# Editing a nanobody against a bacterial cyclodiphosphate synthase

A tyrosine sits in a short helical stretch of 2-C-methyl-D-erythritol 2,4-cyclodiphosphate synthase, offering a ring to pack against and a hydroxyl for hydrogen bonds. This enzyme, from the Terrabacteria group, is our target, and the binder is a 120-residue nanobody. All structures and outcomes here are computed, and none has been checked by experiment.

Target sequence: MIRIGQSTDIHQLVIGRKCMLGGIEIPHEKGLLGHSDADVLLHVVGEAILGALGLGDLGDHFADTNSAYKDLNSATIVQYAVNLMKKKGYHIGNIDTIILCQAPKISPYKREIKDNIALLLEVSAEDVNIKATTGENLGFIGRGEGIMAQAAVLLVKNSI

Starting nanobody: EVQLAESGGGLVEPGGSLRLSCAASGRDVEIYLMGWGRQAPGKQRELVATILDSGFIHYVDSVKGRFTISRDNAKNTVYLQMNSLKPEDTAVYYCNALYIDSSNRLTSSWGQGTQVTVSS

Predicted starting complex, target first:
């Protein structure tokens, strides 16, 4: 038995915030707007797992209007999804991701991002893929107004 | 619904230590996350430390290295060891638990709070 999940999300880039992607700080004049680390890549990773389990989206689990949960760290969100996956009797087959970002450049950090996500997901780095593309100077991505991330995950039922 | 009972607050001098405890009771539900939030006078409540049932821990930067969260799953109890306390740590500390209710929804409970005052 296999299941697929996916997620797409956008976070605004603003001055005065750290740029956290995949749990890795990337030096840049702007960072992602949110209540905690606002790591859009980790959010789509966690949400893709919830989707593959049929458990809805992050809003169903962590309503952002509740101040108690809006400060939840993004790695904790991923670990929560992983724990639910294990309790449902699934493991990750692989995960593929895309970061749409005009600046900062992502390529120098892909290895660290890949390794950190693999650590959080408790999988081999071979099972995690990080892709990055620019906005080609077009739209809100190209103007540096935000970063978009996408994730797609394959879950595999554990053996009986 | 999960009910939470905090203890261990008090008055302490700067540099001192306190250990908070929180016992969870109620219906037989699985608690995925426990944590501590705090609310200083005139400020919003903030989560400062969380621990998953798996043992995964997160601290906010302002307490990292000074506070240690731990959990006894058998007793459904979470602890917060607070060392090197500063006046800015003065707040009501609330215990938090997240669990999935009978409707398969993530539901939270907060305790009544325990006062921590750090003053010279």
């Amino acid at each position: 038995m296999i299941r697929i999940g996916q997620s797409t999300d956008i976070h605004q880039l603003v001055i005065g915030r750290k740029c956290m992607l995949g749990g890795i700080e990337i030096p840049h004049e702007k960072g992602l707007l949110g209540h905690s680390d606002a790591d859009v890549l980790l959010h789509v990773v966690g949400e893709a797992i919830l989707g593959a389990l049929g458990l809805g989206d992050l809003g169903d689990h962590f309503a952002d209007t509740n101040s108690a949960y809006k400060d939840l760290n993004s790695a904790t969100i991923v670990q929560y999804a992983v724990n639910l996956m294990k309790k449902k009797g699934y493991h990750i087959g692989n995960i593929d991701t895309i970061i749409l970002c005009q600046a900062p450049k992502i390529s120098p950090y892909k290895r660290e991002i890949k390794d950190n996500i693999a650590l959080l997901l408790e999988v081999s780095a071979e099972d995690v893929n990080i892709k990055a593309t620019t906005g080609e100077n077009l739209g809100f991505i190209g103007r540096g107004e935000g970063i978009m991330a996408q994730a797609a995950v394959l879950l595999v039922k554990n053996s009986i | 619904e999960v009910q939470l009972a905090e203890s261990g607050g008090g008055l302490v001098e700067p540099g001192g230590s306190l250990r908070l405890s929180c016992a969870a009771s109620g219906r037989d539900v699985e608690i995925y996350l426990m944590g501590w939030g705090r609310q200083a006078p005139g400020k919003q409540r903030e989560l400062v430390a969380t621990i998953l049932d798996s043992g995964f821990i997160h601290y906010v930067d302002s307490v990292k290295g000074r506070f240690t969260i731990s959990r006894d799953n058998a007793k459904n109890t979470v602890y917060l060891q607070m060392n090197s306390l500063k006046p800015e740590d003065t707040a009501v500390y609330y215990c938090n638990a997240l669990y999935i209710d009978s409707s398969n929804r993530l539901t939270s409970s907060w305790g009544q709070g325990t006062q921590v005052t750090v003053s010279s």

Numbering runs sequentially along each chain, not by an antibody scheme. Each mutant is built on and compared with the current lead, initially the starting nanobody.

## L52S and F56M

In the binder's CDR2, L52 rests against the target's Q79, while F56 covers its A75, T76, Q79 and L120. With both replaced, predicted binding is much weaker. No reliable pose emerges. Losing leucine's bulk or phenylalanine's ring could be responsible.

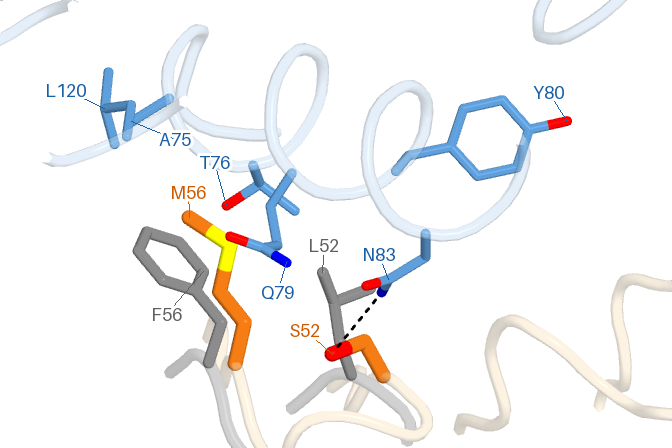
L52S and F56M near target A75, T76, Q79 and N83, with old side chains gray, new ones orange and target residues blue. Dashes in these pictures mark polar contacts in a single prediction; a bond that most other predictions lack is treated as absent in the text.

## L52F

This time only the leucine touching the target's Q79 changes. The mutant is predicted to bind far more weakly. Again the model finds no convincing pose, perhaps because a rigid ring cannot fit against this helix.

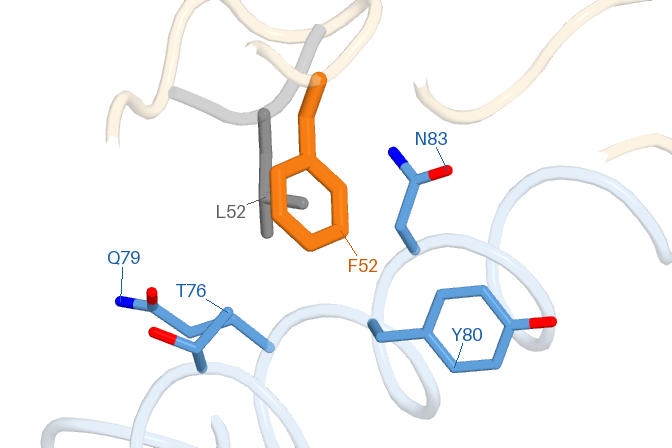
L52F beside target T76, Q79, Y80 and N83.

## E30R and L33N

In CDR1, E30 forms a salt bridge with the target's K87, and L33 grazes its L72 and T76. Together the edits are expected to hurt badly. The pose is uncertain, but charge repulsion from K87 and a polar amide in nonpolar surroundings are both plausible causes.

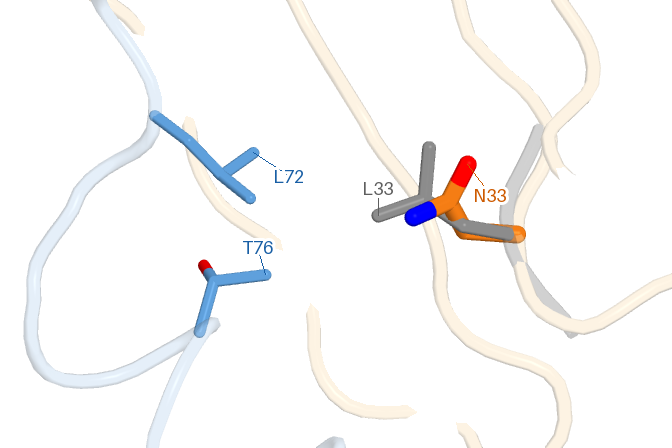
L33N near target L72 and T76, with the mutant laid onto the earlier pose.

## F56Y

This edit adds a hydroxyl to the ring lying on the target's A75, T76, Q79 and L120. Predicted binding is about the same, so the lead stays. Tyrosine keeps all but the L120 contact, suggesting that either ring serves.

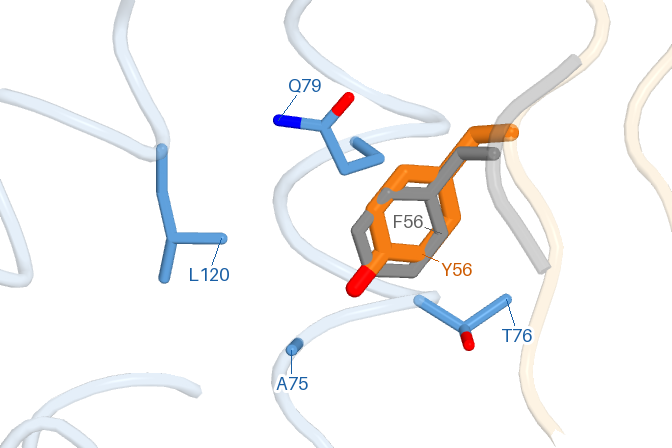
F56Y with target A75, T76, Q79 and L120.

## L33F and I100F

L33 only brushes the target's L72 and T76, while I100, in CDR3, leans on its L84. The pair is predicted to boost binding and becomes the current lead.

F33 reaches the target's F62, Y69, L72 and Y80, and F100 meets its L55. The binder's framework also gains a backbone hydrogen bond, from L47 to the target's A68. Filling space among the target's aromatic rings is an appealing explanation, though neither edit can take sole credit.

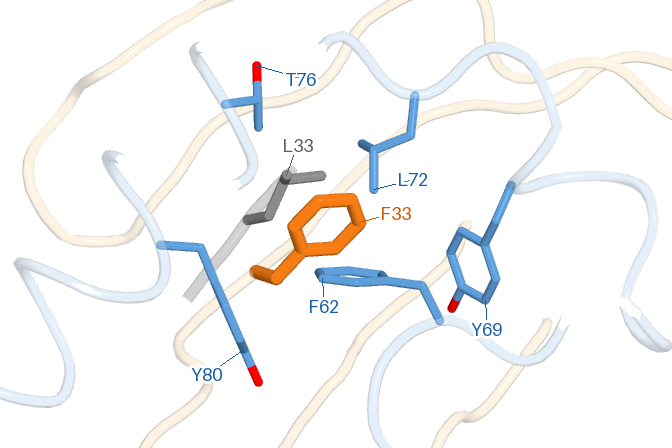
L33F among target F62, Y69, L72, T76 and Y80.

## F33W and L98I

The new F33 sits among the target's F62, Y69, L72 and Y80, and CDR3's L98 also touches F62. Changing both is expected to reduce affinity sharply.

W33 trades Y69 for T76, and I98 makes only glancing contacts. The indole may be too large, or isoleucine's branching may keep it from reaching the rings.

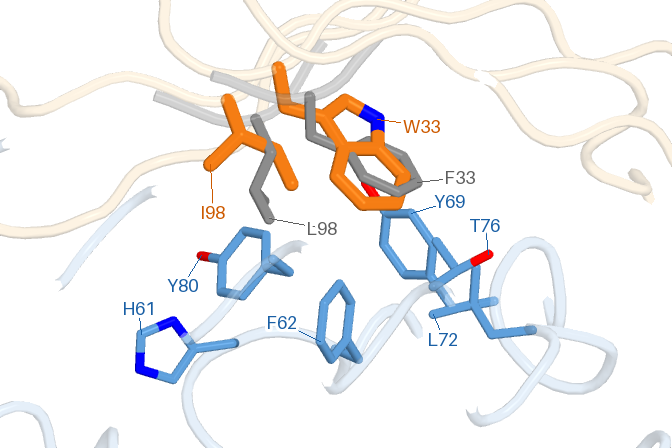
F33W and L98I near target F62, Y69, L72 and Y80.

## L106V

L106, in CDR3, lies against the target's H61. With valine there, predicted binding is stronger, and this mutant takes over as the current lead. V106 still touches H61, so its own contacts do not explain the gain.

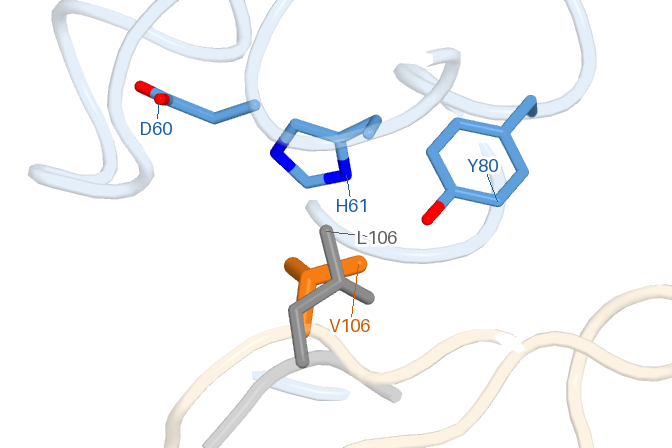
L106V near target D60, H61 and Y80.

## S108L

The binder's S108 hydrogen-bonds to the target's Y69. Leucine is predicted to diminish binding greatly. It presses against Y69 but cannot make the bond, and the binder's L98 loses touch with the target's F62. Added bulk may disturb the neighboring packing.

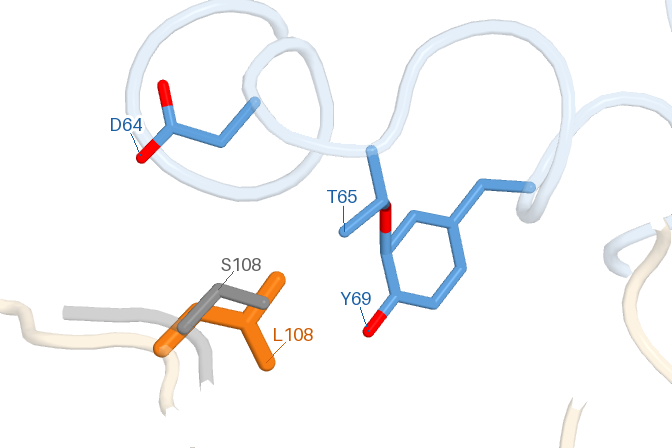
S108L near target D64, T65 and Y69.

## L98F

In the current lead, L98 contacts the target's F62, Y69 and Y80. Phenylalanine is expected to enhance affinity, and the edit is carried forward.

F98 has the same partners, so the likely gain is a better fit, with a broad ring nestled among other rings. Nearby, the binder's F33 shifts from the target's L72 to T76.

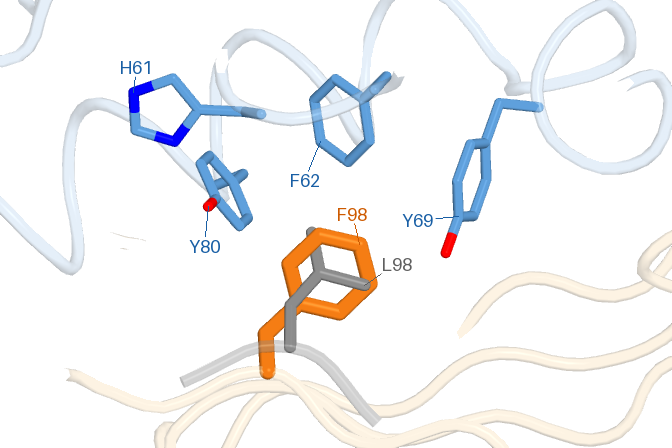
L98F with target H61, F62, Y69 and Y80.

## N96K

N96, at the base of CDR3, hydrogen-bonds to the target's Y69. The lysine mutant is predicted to bind much more weakly. K96 merely skims the target's A68 and D71, forming no salt bridge, and other hydrogen bonds to its S67 and Y80 disappear. A long, charged chain seems a poor substitute for the compact amide.

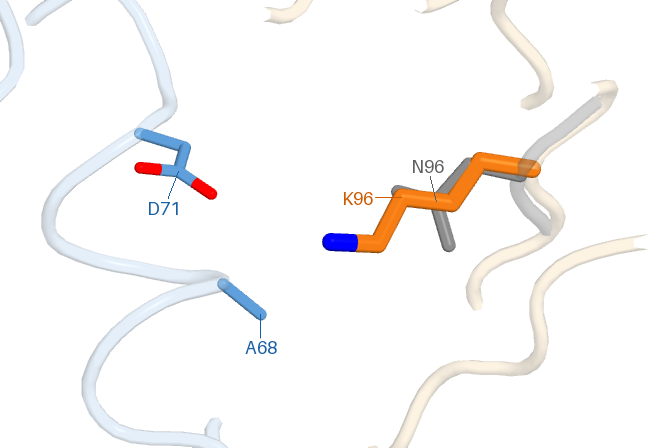
N96K near target A68 and D71, with the old binder laid onto the new pose.

## F33L and F100Y

The binder's F33 now touches the target's F62, T76 and Y80, while F100 rests on its L84 and K88. With leucine restored at one and a hydroxyl added at the other, predicted binding is far weaker.

L33 again barely reaches L72 and T76, and Y100 keeps only L84. This fits the idea that the ring at 33 matters, but both positions have once more changed together.

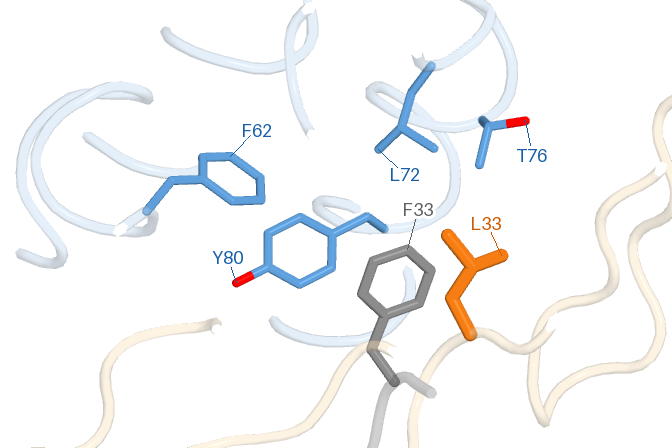
F33L with target F62, L72, T76 and Y80.

## Y32S and D53G

CDR1's Y32 hydrogen-bonds to the target's Y80 and lies along its L84 and K87. CDR2's D53 hydrogen-bonds to the target's N83 and pairs with K87. Shrinking both is expected to hurt considerably.

S32 retains only K87, and G53 hardly meets N83. Packing, hydrogen bonds and a salt bridge vanish together, so the cost cannot be assigned to either edit.

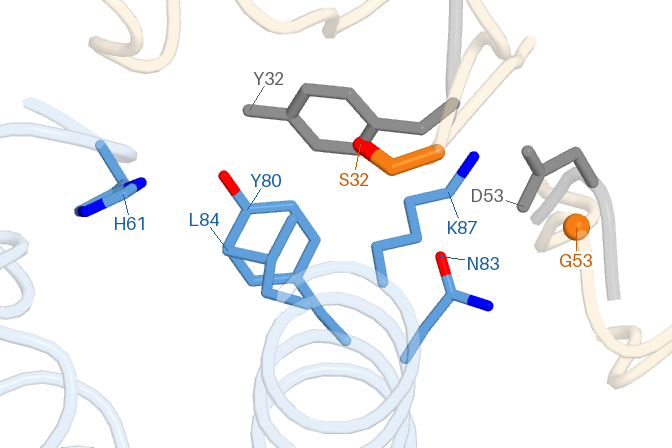
Y32S and D53G beside target Y80, N83, L84 and K87.

## N96I and F98L

N96 supplies a hydrogen bond to the target's Y69, and F98 sits against its F62, Y69 and Y80. The double edit is predicted to diminish binding substantially.

I96 scarcely touches Y69, while L98 keeps only F62 and Y80. Leucine was already the less favored choice at 98, and losing the amide probably adds to the cost.

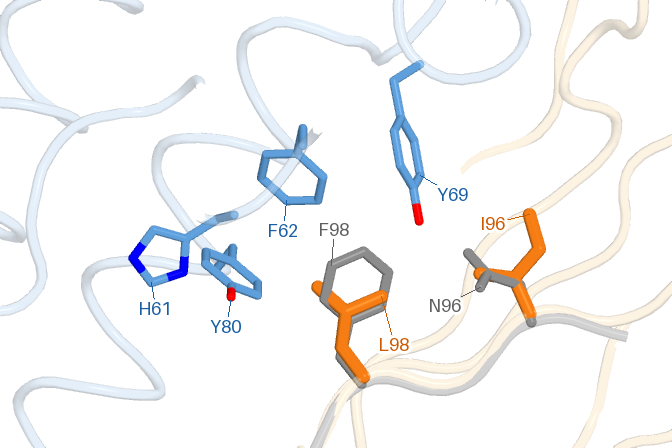
N96I and F98L near target H61, F62, Y69 and Y80.

## F56Y on the current lead

In this background, F56 covers the target's A75, T76 and Q79. Tyrosine leaves predicted binding essentially unchanged, and phenylalanine stays. Y56 keeps T76 and Q79, and its hydroxyl finds no hydrogen-bond partner on the target.

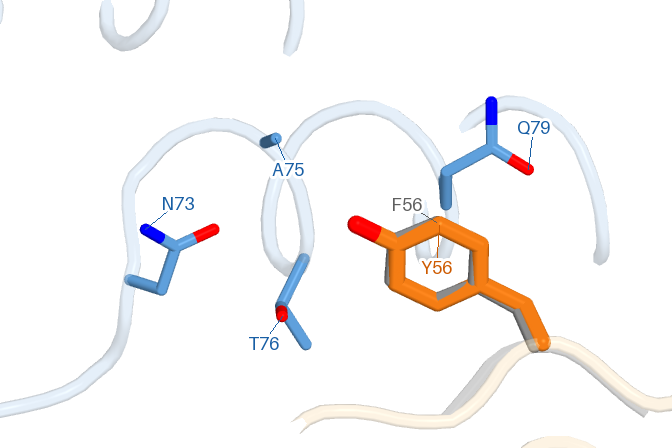
F56Y with target N73, A75, T76 and Q79.

## L52Y

The binder's L52 now touches the target's Q79, Y80 and N83. Tyrosine is expected to reduce affinity severely. As with phenylalanine, there is no trustworthy pose, which suggests that this spot has too little room for a ring.

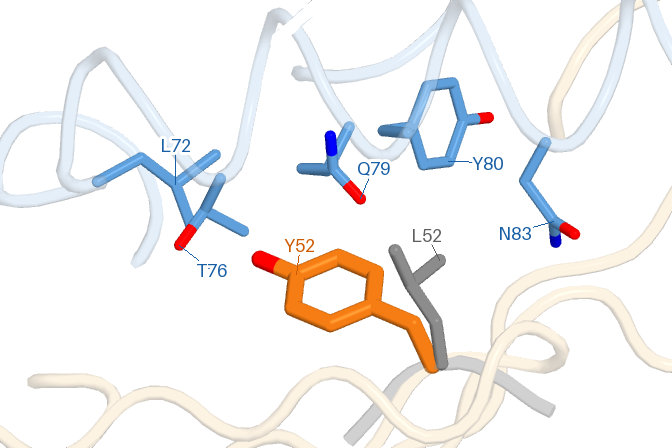
L52Y near target Q79, Y80 and N83, with the mutant laid onto the earlier pose.

## D53Y

D53, partner to the target's N83 and K87, now changes alone. Predicted binding is much weaker. Y53 only grazes N83, and the salt bridge is gone. The binder's S54 gains a hydrogen bond to N83, but that apparently cannot replace the carboxylate.

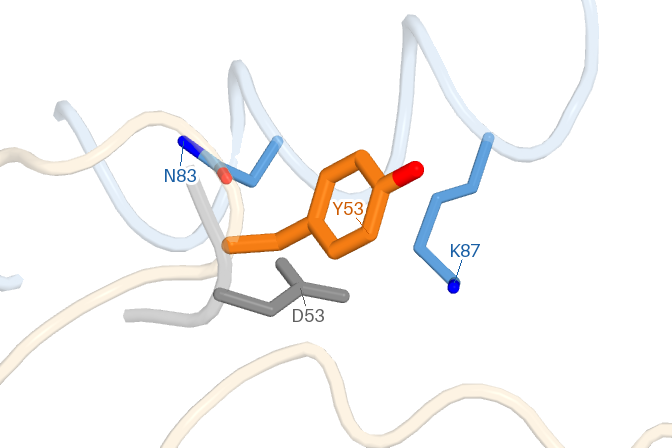
D53Y with target N83 and K87.

## F56L

Leucine replaces the ring spanning the target's A75, T76 and Q79. This mutant is predicted to bind far more weakly. L56 reaches only Q79. Since tyrosine is tolerated, the position seems to need a broad, flat side chain more than simple hydrophobicity.

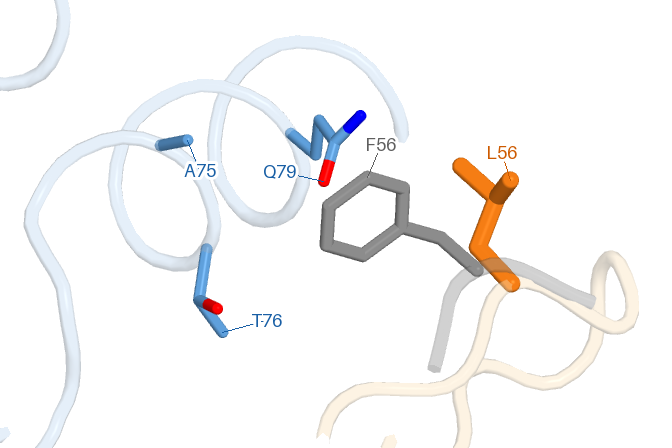
F56L with target A75, T76 and Q79.

## The resulting design

The best design carries L33F, L98F, I100F and L106V. It is predicted to bind much more tightly than the starting nanobody, with a confidently modelled interface.

Final sequence: EVQLAESGGGLVEPGGSLRLSCAASGRDVEIYFMGWGRQAPGKQRELVATILDSGFIHYVDSVKGRFTISRDNAKNTVYLQMNSLKPEDTAVYYCNAFYFDSSNRVTSSWGQGTQVTVSS

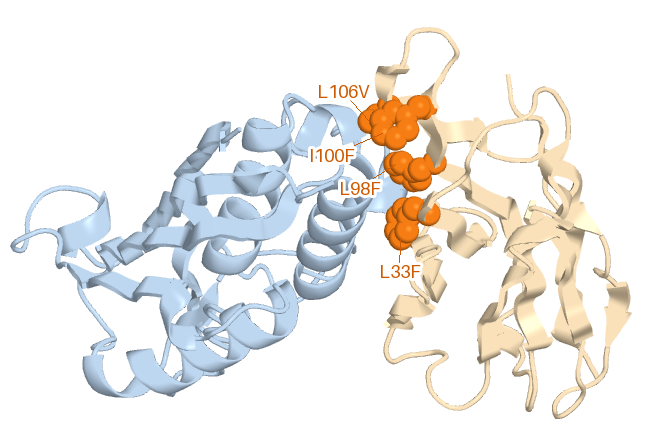
The final complex, with the target pale blue, the binder pale orange and side chains that differ from the start as orange spheres.

## What this target wants

At the target's aromatic cluster of F62, Y69 and Y80, the predictions favor phenylalanine at binder position 98, and probably at 33, which never changed alone. F100, modelled against the target's L84 and K88, has similarly indirect support. Valine is preferred to leucine at 106, beside the target's H61.

Around that core, the predictions favor compact polar side chains: asparagine at 96 to hydrogen-bond with the target's Y69, serine over leucine at 108, and aspartate at 53 for the target's N83 and K87. The binder's E30 and Y32 also meet K87 and look worth keeping, though each changed only in a pair.

Against the target helix bearing A75, T76 and Q79, the predictions favor phenylalanine or tyrosine at binder position 56 and leucine at 52. They argue against a ring at 52 or 53, leucine at 56, and giving up the amide at 96.